# Fitting an antibody Fv to the UPF0125 protein EA419_11040

The antibody covered a surface of the gammaproteobacterial UPF0125 protein EA419_11040 that ran from the N-terminal tail, across a hydrophobic strand and its adjoining loop, to charged helical residues.

Target: MNEKALQVEVAAGLPDRQLVIPLILPSGATVQDALAAANLPGRMPGLEINPACIGVFGRLSALDRPLADGDRVEVYRPLKADPKEVRRQLAELERSSKKG

Starting design: VH: DVQLQESGPSLVKPSQTLSLTCSVTGDSITNNIWSWIRKFPGNRLEYMGYVLATGLTHYNPSLKSRISITRDTSKNQYYLDLNSVTTEDTATYYCANNQFEYWGQGTLVTVSA VL: DIVLTQSPATLSVTPGNSVSLSCRASQSVGRNVHWYQQKSHESPRLLIKYASTLESGIPSRFRGRGRGTRFRLSINSVETEDFGMYFCQQVNSYPLTFGGGTKLEIK

This is the structural model for those sequences.
Amino acid sequence: MNEKALQVEVAAGLPDRQLVIPLILPSGATVQDALAAANLPGRMPGLEINPACIGVFGRLSALDRPLADGDRVEVYRPLKADPKEVRRQLAELERSSKKG
Amino acid sequence: DVQLQESGPSLVKPSQTLSLTCSVTGDSITNNIWSWIRKFPGNRLEYMGYVLATGLTHYNPSLKSRISITRDTSKNQYYLDLNSVTTEDTATYYCANNQFEYWGQGTLVTVSA
Amino acid sequence: DIVLTQSPATLSVTPGNSVSLSCRASQSVGRNVHWYQQKSHESPRLLIKYASTLESGIPSRFRGRGRGTRFRLSINSVETEDFGMYFCQQVNSYPLTFGGGTKLEIK
């Protein structure tokens, strides 16, 4: 039985200078797989990818999050932290540590 | 400049396991999804399967009971094992990334008694 | 599995003339078709992604078009380096599948 591939996108850069890379990925692929497939270092030399600055549809996302068809993975430039986002990220880390 | 190179035996006897190595240079294998493709005599290409950045694998259903793709990130290599081969498995085997931008040179494997 | 049928099997052309190669899918694959060139003793080379997007480094004389079940690769003013095998591939559904190829040869 054929399984439809995931059609996803990886977006990087500033709002006024953006590269959007369409990708076909297999079922079970994660945010990390999309980033790997996009080859952003080759397309945007000098871009540094920070795992804490990766989102899906405007929300920060873990690298191991499974993708769904139509997802857009967003690579944000590292900036001084939005206090709200820093607290959210720290709460996620603290919850993970306490569960382990 | 990512480069891929297949290596392994060029002759395998029927019923044995065909084992190949793909060596990747110019980038970490964790930075791509890696696949195996083979080309039979007569120019028919077949997609065999892939390994994700997480190490999870997916295989062509026609090969699922016989195929294994693994990797060793410390050696920057990934591997193909195809069990219980027959003469119908004679082909040129290629490693490639799953977006098919980078391909190895290919290695001919003949299955013969 | 989605079957891709390429035609013609062999196409003879004089350098300087233009050609068009056909790929037909057994069911709709949207725009999810790639095209490859393979010369003797070489690995496949990606030319076109997603029916019409030219891969970096590929000469502009190569053009792809199509949607659904019918796709074409055009080469304007064929050059001697263009002779070889051409394959289409669908990337819509797993397992990914390839067409049987078209051999482009000198007339």

Every structure, gain, loss and neutral effect described here was a computational estimate, not a measurement. Numbering is sequential along each chain. Binder residues are marked heavy or light, and unmarked ones are the target's. Each variant was compared with the template, the best design so far, and only improvements were carried forward.

## Heavy leucine 52 to phenylalanine, heavy threonine 54 to proline, light asparagine 32 to leucine

Heavy Leu52 lay against Pro26 and Asp33, while the other two barely reached the target. Here the edits sharply lowered predicted binding. No reliable pose emerged, leaving the cause uncertain.

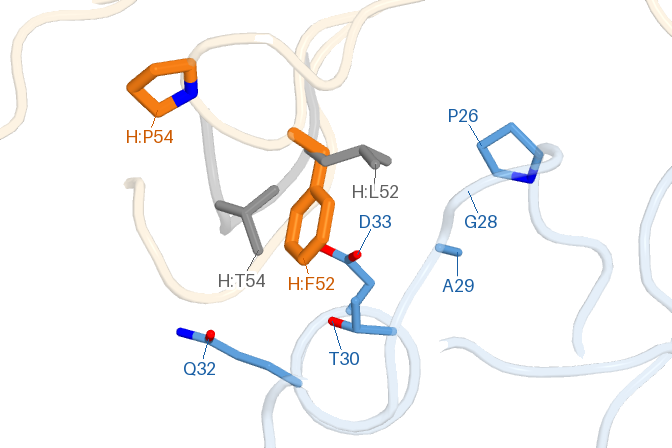
Heavy Leu52 to Phe and Thr54 to Pro, overlaid on the earlier pose near Pro26 and Asp33, with old side chains gray, new ones orange and target residues blue. Each close-up shows one of several predicted models, with close polar atoms joined by dashes; the text goes by what most predictions agree on, which may be fewer bonds.

## Heavy threonine 54 to leucine, light asparagine 92 to tyrosine, light serine 93 to lysine

Light Asn92 paired backbones with Ala5, light Ser93 brushed the tail, and heavy Thr54 grazed Asp33. As for this trio, the binder was predicted to end up binding worse. The pose was too doubtful to explain why.

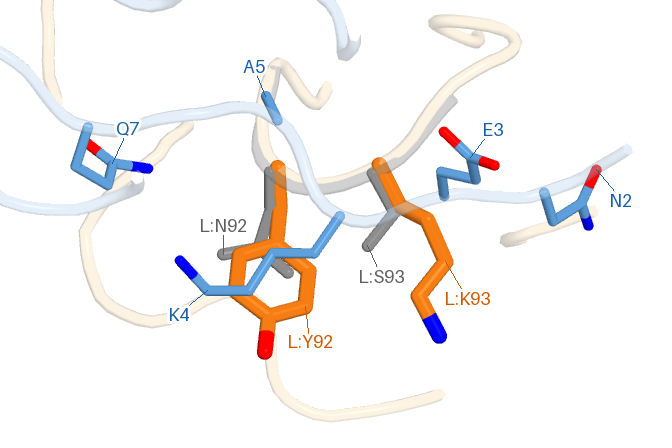
Light Asn92 to Tyr and Ser93 to Lys near Lys4 and Ala5.

## Light tyrosine 94 to phenylalanine

The tyrosine paired backbones with Glu3 and rested on Ala5, Leu25 and Pro26. With phenylalanine present, the hold was expected to tighten, and this became the template. The residue kept those contacts and added Ile24, suggesting that this nonpolar patch preferred a ring without a hydroxyl.

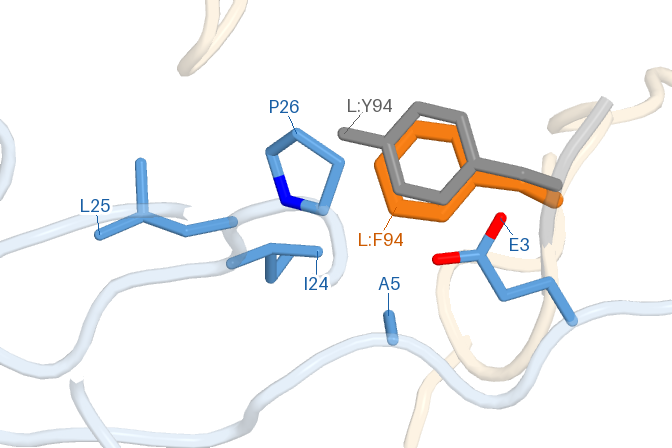
Light Tyr94 to Phe among Ala5, Ile24, Leu25 and Pro26.

## Heavy asparagine 32 to tryptophan

The asparagine shared a backbone hydrogen bond with Ala36. Incorporating tryptophan reduced predicted affinity. The indole leaned on Asn39 instead, apparently an unprofitable exchange.

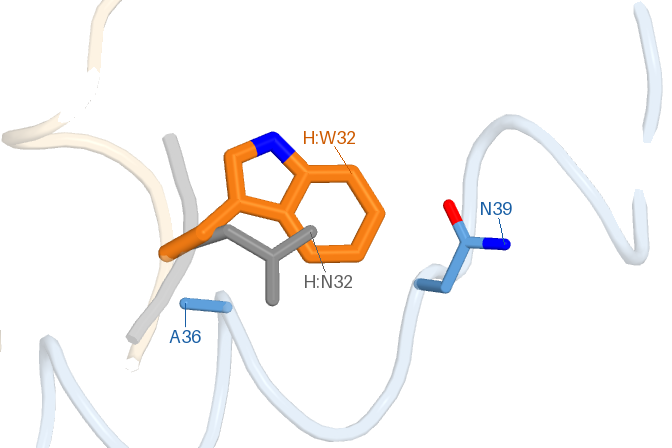
Heavy Asn32 to Trp near Ala36 and Asn39, with the old binder overlaid on the new pose.

## Heavy threonine 54 to serine, light asparagine 92 to aspartate, light serine 93 to glutamate

Heavy Thr54 bonded to Asp33 through its backbone, light Asn92 met Lys4 and Ala5, and light Ser93 skimmed the tail. The set was a predicted gain for binding and joined the template. Light Asp92 formed a salt bridge with Lys4, while light Glu93 hydrogen-bonded to Asn2 and touched Glu3. Closer engagement of the tail may have helped, though no single edit could be credited.

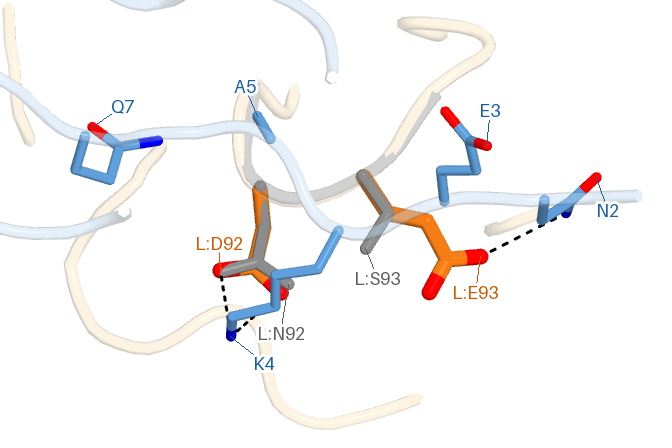
Light Asn92 to Asp and Ser93 to Glu beside Asn2, Glu3 and Lys4.

## Light asparagine 32 to tyrosine, light tyrosine 50 to tryptophan, light valine 91 to alanine

Light Asn32 grazed Gln7, light Tyr50 covered Pro22 and Ile24, and light Val91 met Gln7 and Ile24. Here the edits greatly lowered computed binding. The new tyrosine reached Gln7 and the alanine kept its partners, but the tryptophan lost Ile24. Poorer coverage of the hydrophobic strand was one possible cause.

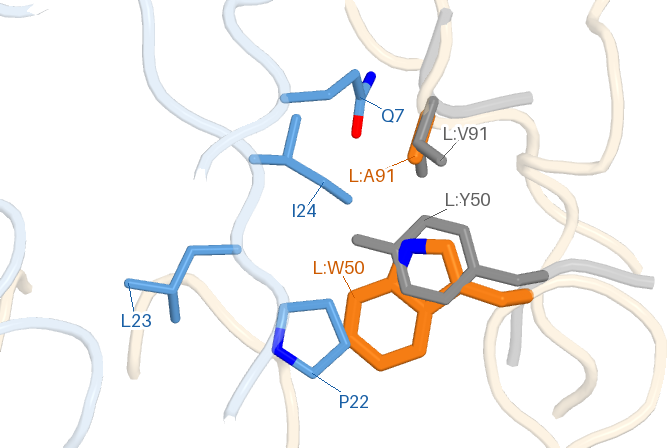
Light Tyr50 to Trp and Val91 to Ala near Pro22 and Ile24.

## Heavy leucine 56 to isoleucine, heavy asparagine 98 to arginine, light phenylalanine 94 to aspartate

Heavy Leu56 touched Gly28, heavy Asn98 skirted the strand, and light Phe94 sat on Ala5, Leu25 and Pro26. As for this variant, it ended up binding far worse in the prediction. No dependable pose was found, though placing charges beside nonpolar residues was plausibly costly.

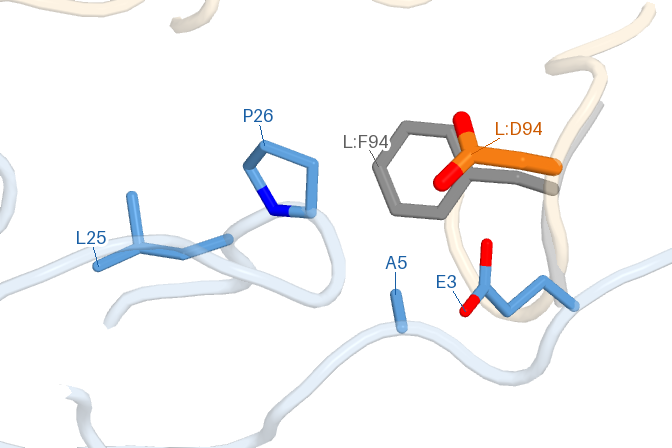
Light Phe94 to Asp near Ala5, Leu25 and Pro26.

## Heavy asparagine 32 to tryptophan, revisited

In this template the asparagine only brushed Ala36, Ala37 and Asn39. With tryptophan present, the modelled hold loosened. The ring again found Asn39, but heavy Ser54 lost its bond to Asp33 and heavy Leu56 left Gly28, perhaps reflecting a shifted fit.

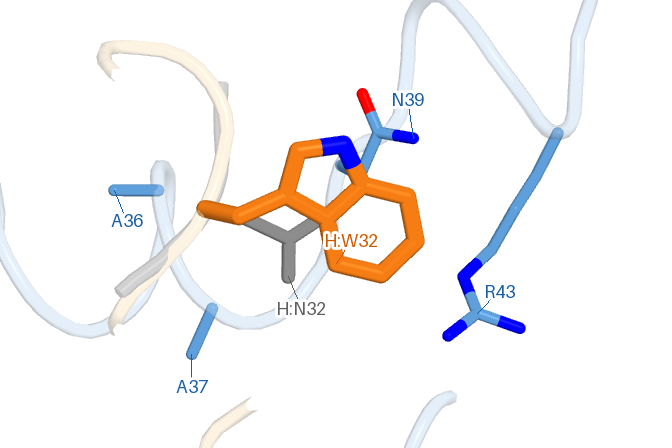
Heavy Asn32 to Trp near Ala36, Ala37 and Asn39.

## Light tyrosine 50 to glutamate

The tyrosine lay across Pro22 and Ile24. Incorporating glutamate severely reduced predicted affinity. It merely grazed Gln7, and the heavy Ser54 and Leu56 contacts also disappeared. A carboxylate was probably a poor substitute for a ring on this greasy surface.

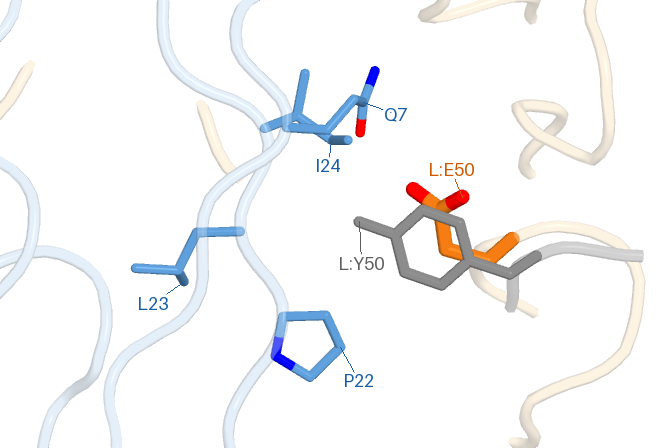
Light Tyr50 to Glu near Gln7, Pro22 and Ile24.

## Light glutamate 93 to threonine

The glutamate hydrogen-bonded to Asn2 and touched Glu3. The edit was computed to be roughly binding-neutral, so glutamate stayed. Threonine still touched Asn2 without the hydrogen bond, which suggested that the bond contributed little.

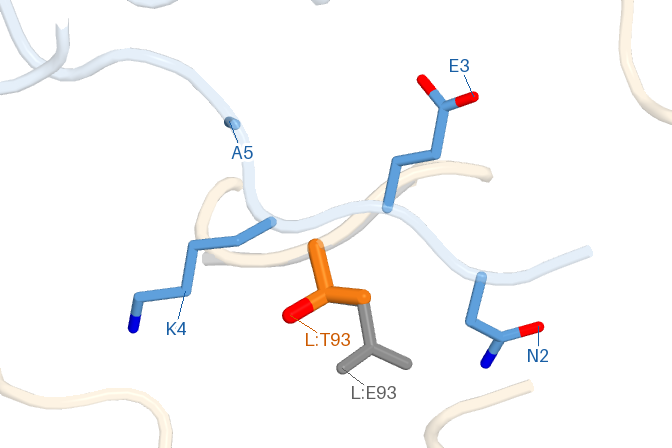
Light Glu93 to Thr beside Asn2 and Glu3.

## Heavy asparagine 98 to isoleucine

The asparagine scarcely reached Ile24, Leu25 and Ala37. Here the edit kept predicted binding about steady and was not retained. Isoleucine only skimmed Ile24, Leu25 and Pro26, presumably burying too little surface to matter.

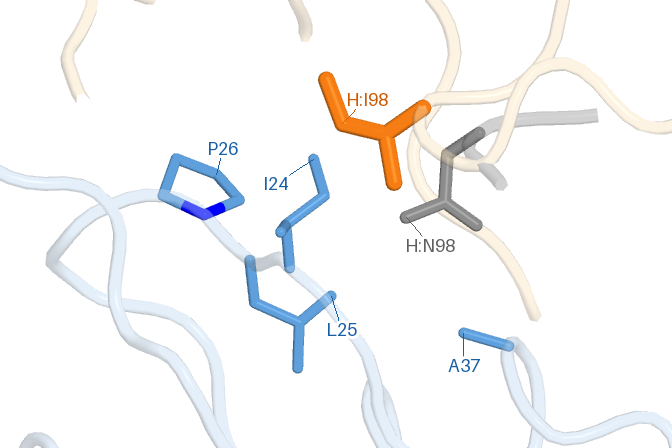
Heavy Asn98 to Ile near Ile24, Leu25 and Pro26.

## Heavy isoleucine 33 to glycine

The isoleucine pressed against Asp33 and Ala37. As for removing its side chain, the binder was predicted to end up binding better, and glycine entered the template. It made no lasting contact, but heavy Gln99 now reached Ala37. Losing bulk may have let that loop settle against the helix.

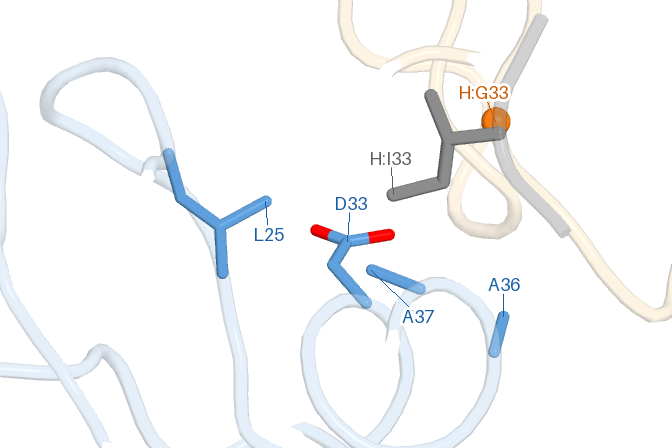
Heavy Ile33 to Gly facing Asp33 and Ala37.

## Heavy glutamine 99 to tyrosine

The glutamine touched Leu23 and Ala37 and hydrogen-bonded to the Ile24 backbone. With tyrosine present, the hold was expected to loosen greatly. Of those contacts only Leu23 survived, and heavy Tyr102 lost its bond to Asn39. The rigid ring probably could not mimic the slender amide.

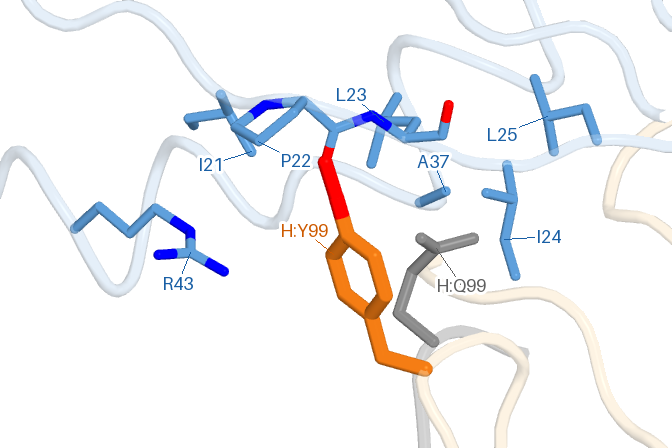
Heavy Gln99 to Tyr near Leu23, Ile24 and Ala37.

## Heavy asparagine 32 to glycine, heavy alanine 53 to serine, heavy leucine 56 to lysine

Heavy Asn32 brushed the helix, the heavy Ala53 backbone bonded to Asp33, and heavy Leu56 rested on Gly28. Incorporating all three edits reduced computed affinity. Serine bonded to Asp33 and lysine to the Gly28 backbone, while heavy Tyr102 lost its Asn39 bond. These mixed changes singled out no cause.

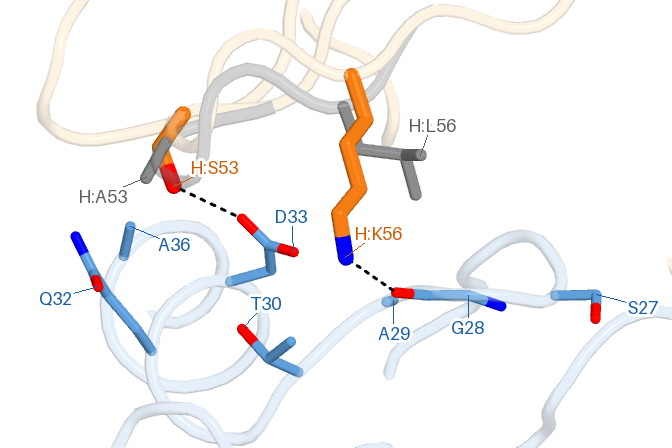
Heavy Ala53 to Ser and Leu56 to Lys near Gly28 and Asp33.

## Heavy tyrosine 50 to methionine

This tyrosine made only glancing contact with Ile24. The edit was a predicted gain for binding and was kept. Methionine settled against Pro26, perhaps because a flexible chain could reach where the ring could not.

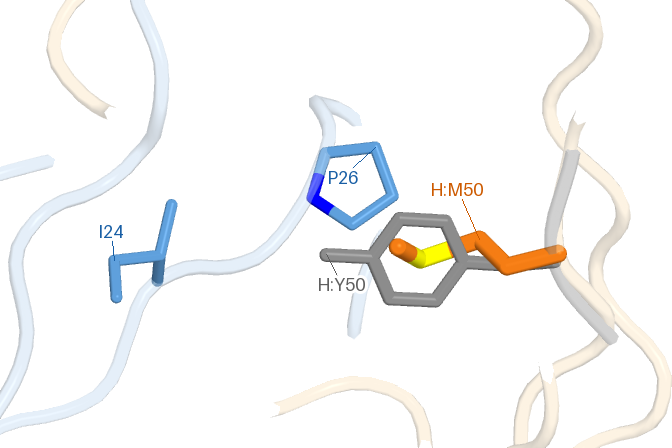
Heavy Tyr50 to Met near Ile24 and Pro26.

## Heavy serine 54 to arginine, heavy leucine 56 to phenylalanine, light phenylalanine 94 to leucine

Heavy Ser54 bonded to Asp33, heavy Leu56 touched Gly28, and light Phe94 covered Ala5 and Ile24 through Pro26. Here the edits lowered modelled binding. The new phenylalanine spread along the target loop, but heavy positions 53 and 54 lost their Asp33 bonds, and light Leu94 missed Ile24 and Leu25. Either loss could have contributed.

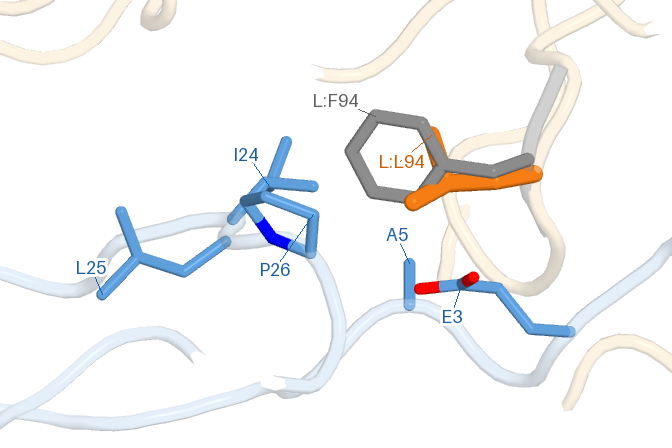
Light Phe94 to Leu near Ile24, Leu25 and Pro26.

## Heavy asparagine 32 to tryptophan, beside heavy Gly33

The asparagine now just grazed Ala36 and Ala37. As for tryptophan here, the binder was predicted to do about as well as before, and the template stood. The ring touched Asn39, while heavy Tyr102 lost its bond there and heavy Leu52 left Leu25. The intervening edits may have made the bulk more tolerable.

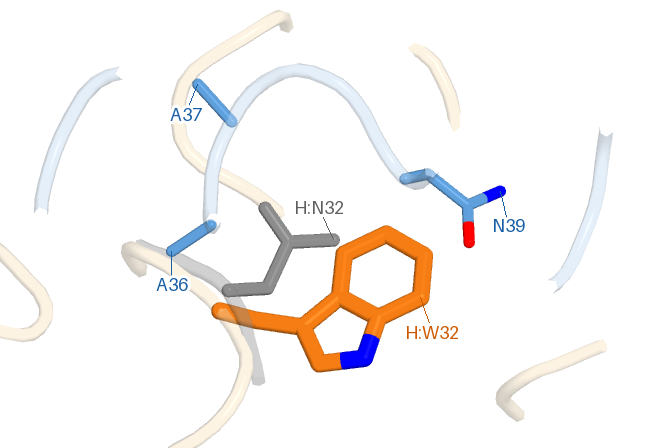
Heavy Asn32 to Trp beside Ala36, Ala37 and Asn39.

## Light aspartate 92 to asparagine

The aspartate formed a salt bridge with Lys4 and paired backbones with Ala5. With asparagine restored, the hold was expected to stay much the same, so aspartate remained. Only the backbone bond persisted, implying that the salt bridge was dispensable.

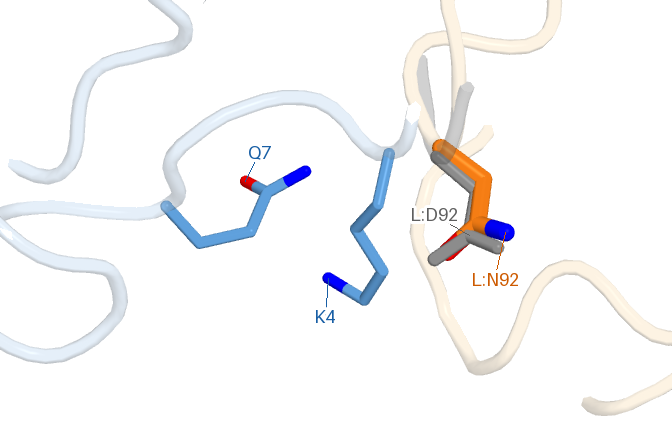
Light Asp92 to Asn near Lys4 and Gln7.

## The resulting design

The best design carried heavy Gly33, Met50 and Ser54 with light Asp92, Glu93 and Phe94. It was predicted to bind far better than the start, through a confidently modelled interface.

Final design: VH: DVQLQESGPSLVKPSQTLSLTCSVTGDSITNNGWSWIRKFPGNRLEYMGMVLASGLTHYNPSLKSRISITRDTSKNQYYLDLNSVTTEDTATYYCANNQFEYWGQGTLVTVSA VL: DIVLTQSPATLSVTPGNSVSLSCRASQSVGRNVHWYQQKSHESPRLLIKYASTLESGIPSRFRGRGRGTRFRLSINSVETEDFGMYFCQQVDEFPLTFGGGTKLEIK

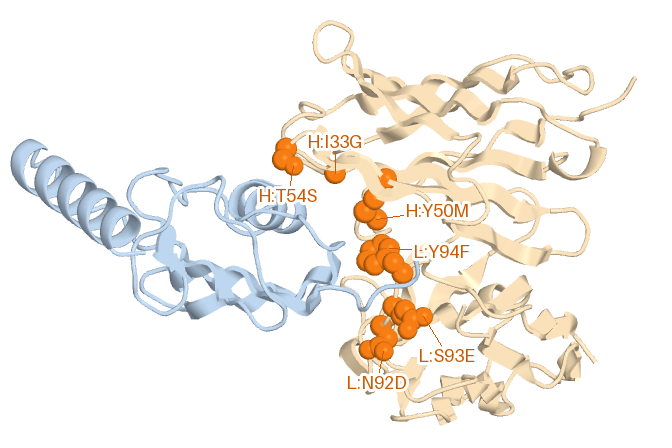
The final complex, with the target pale blue, the binder pale orange and changed side chains as orange spheres.

## What this target wanted

The predictions favored nonpolar cover from Pro22 to Pro26: tyrosine at light 50, phenylalanine at light 94 and methionine at heavy 50, alongside light Val91 and heavy Leu52. Near the helix they favored glycine at heavy 33 and glutamine at heavy 99, whose amide reached the strand's backbone. Small residues at heavy 53 and 54 bonded to Asp33, and heavy Glu101 paired with Arg43, though none was tested alone. At the tail, light 92 and 93 each tolerated a neutral polar replacement.

The predictions disfavored glutamate at light 50 and tyrosine at heavy 99, and tryptophan at heavy 32 never helped. Combinations that removed the ring at light 94 or enlarged heavy 54 also fared worse. Overall, they rewarded a close fit around the hydrophobic strand more consistently than extra bulk or charge.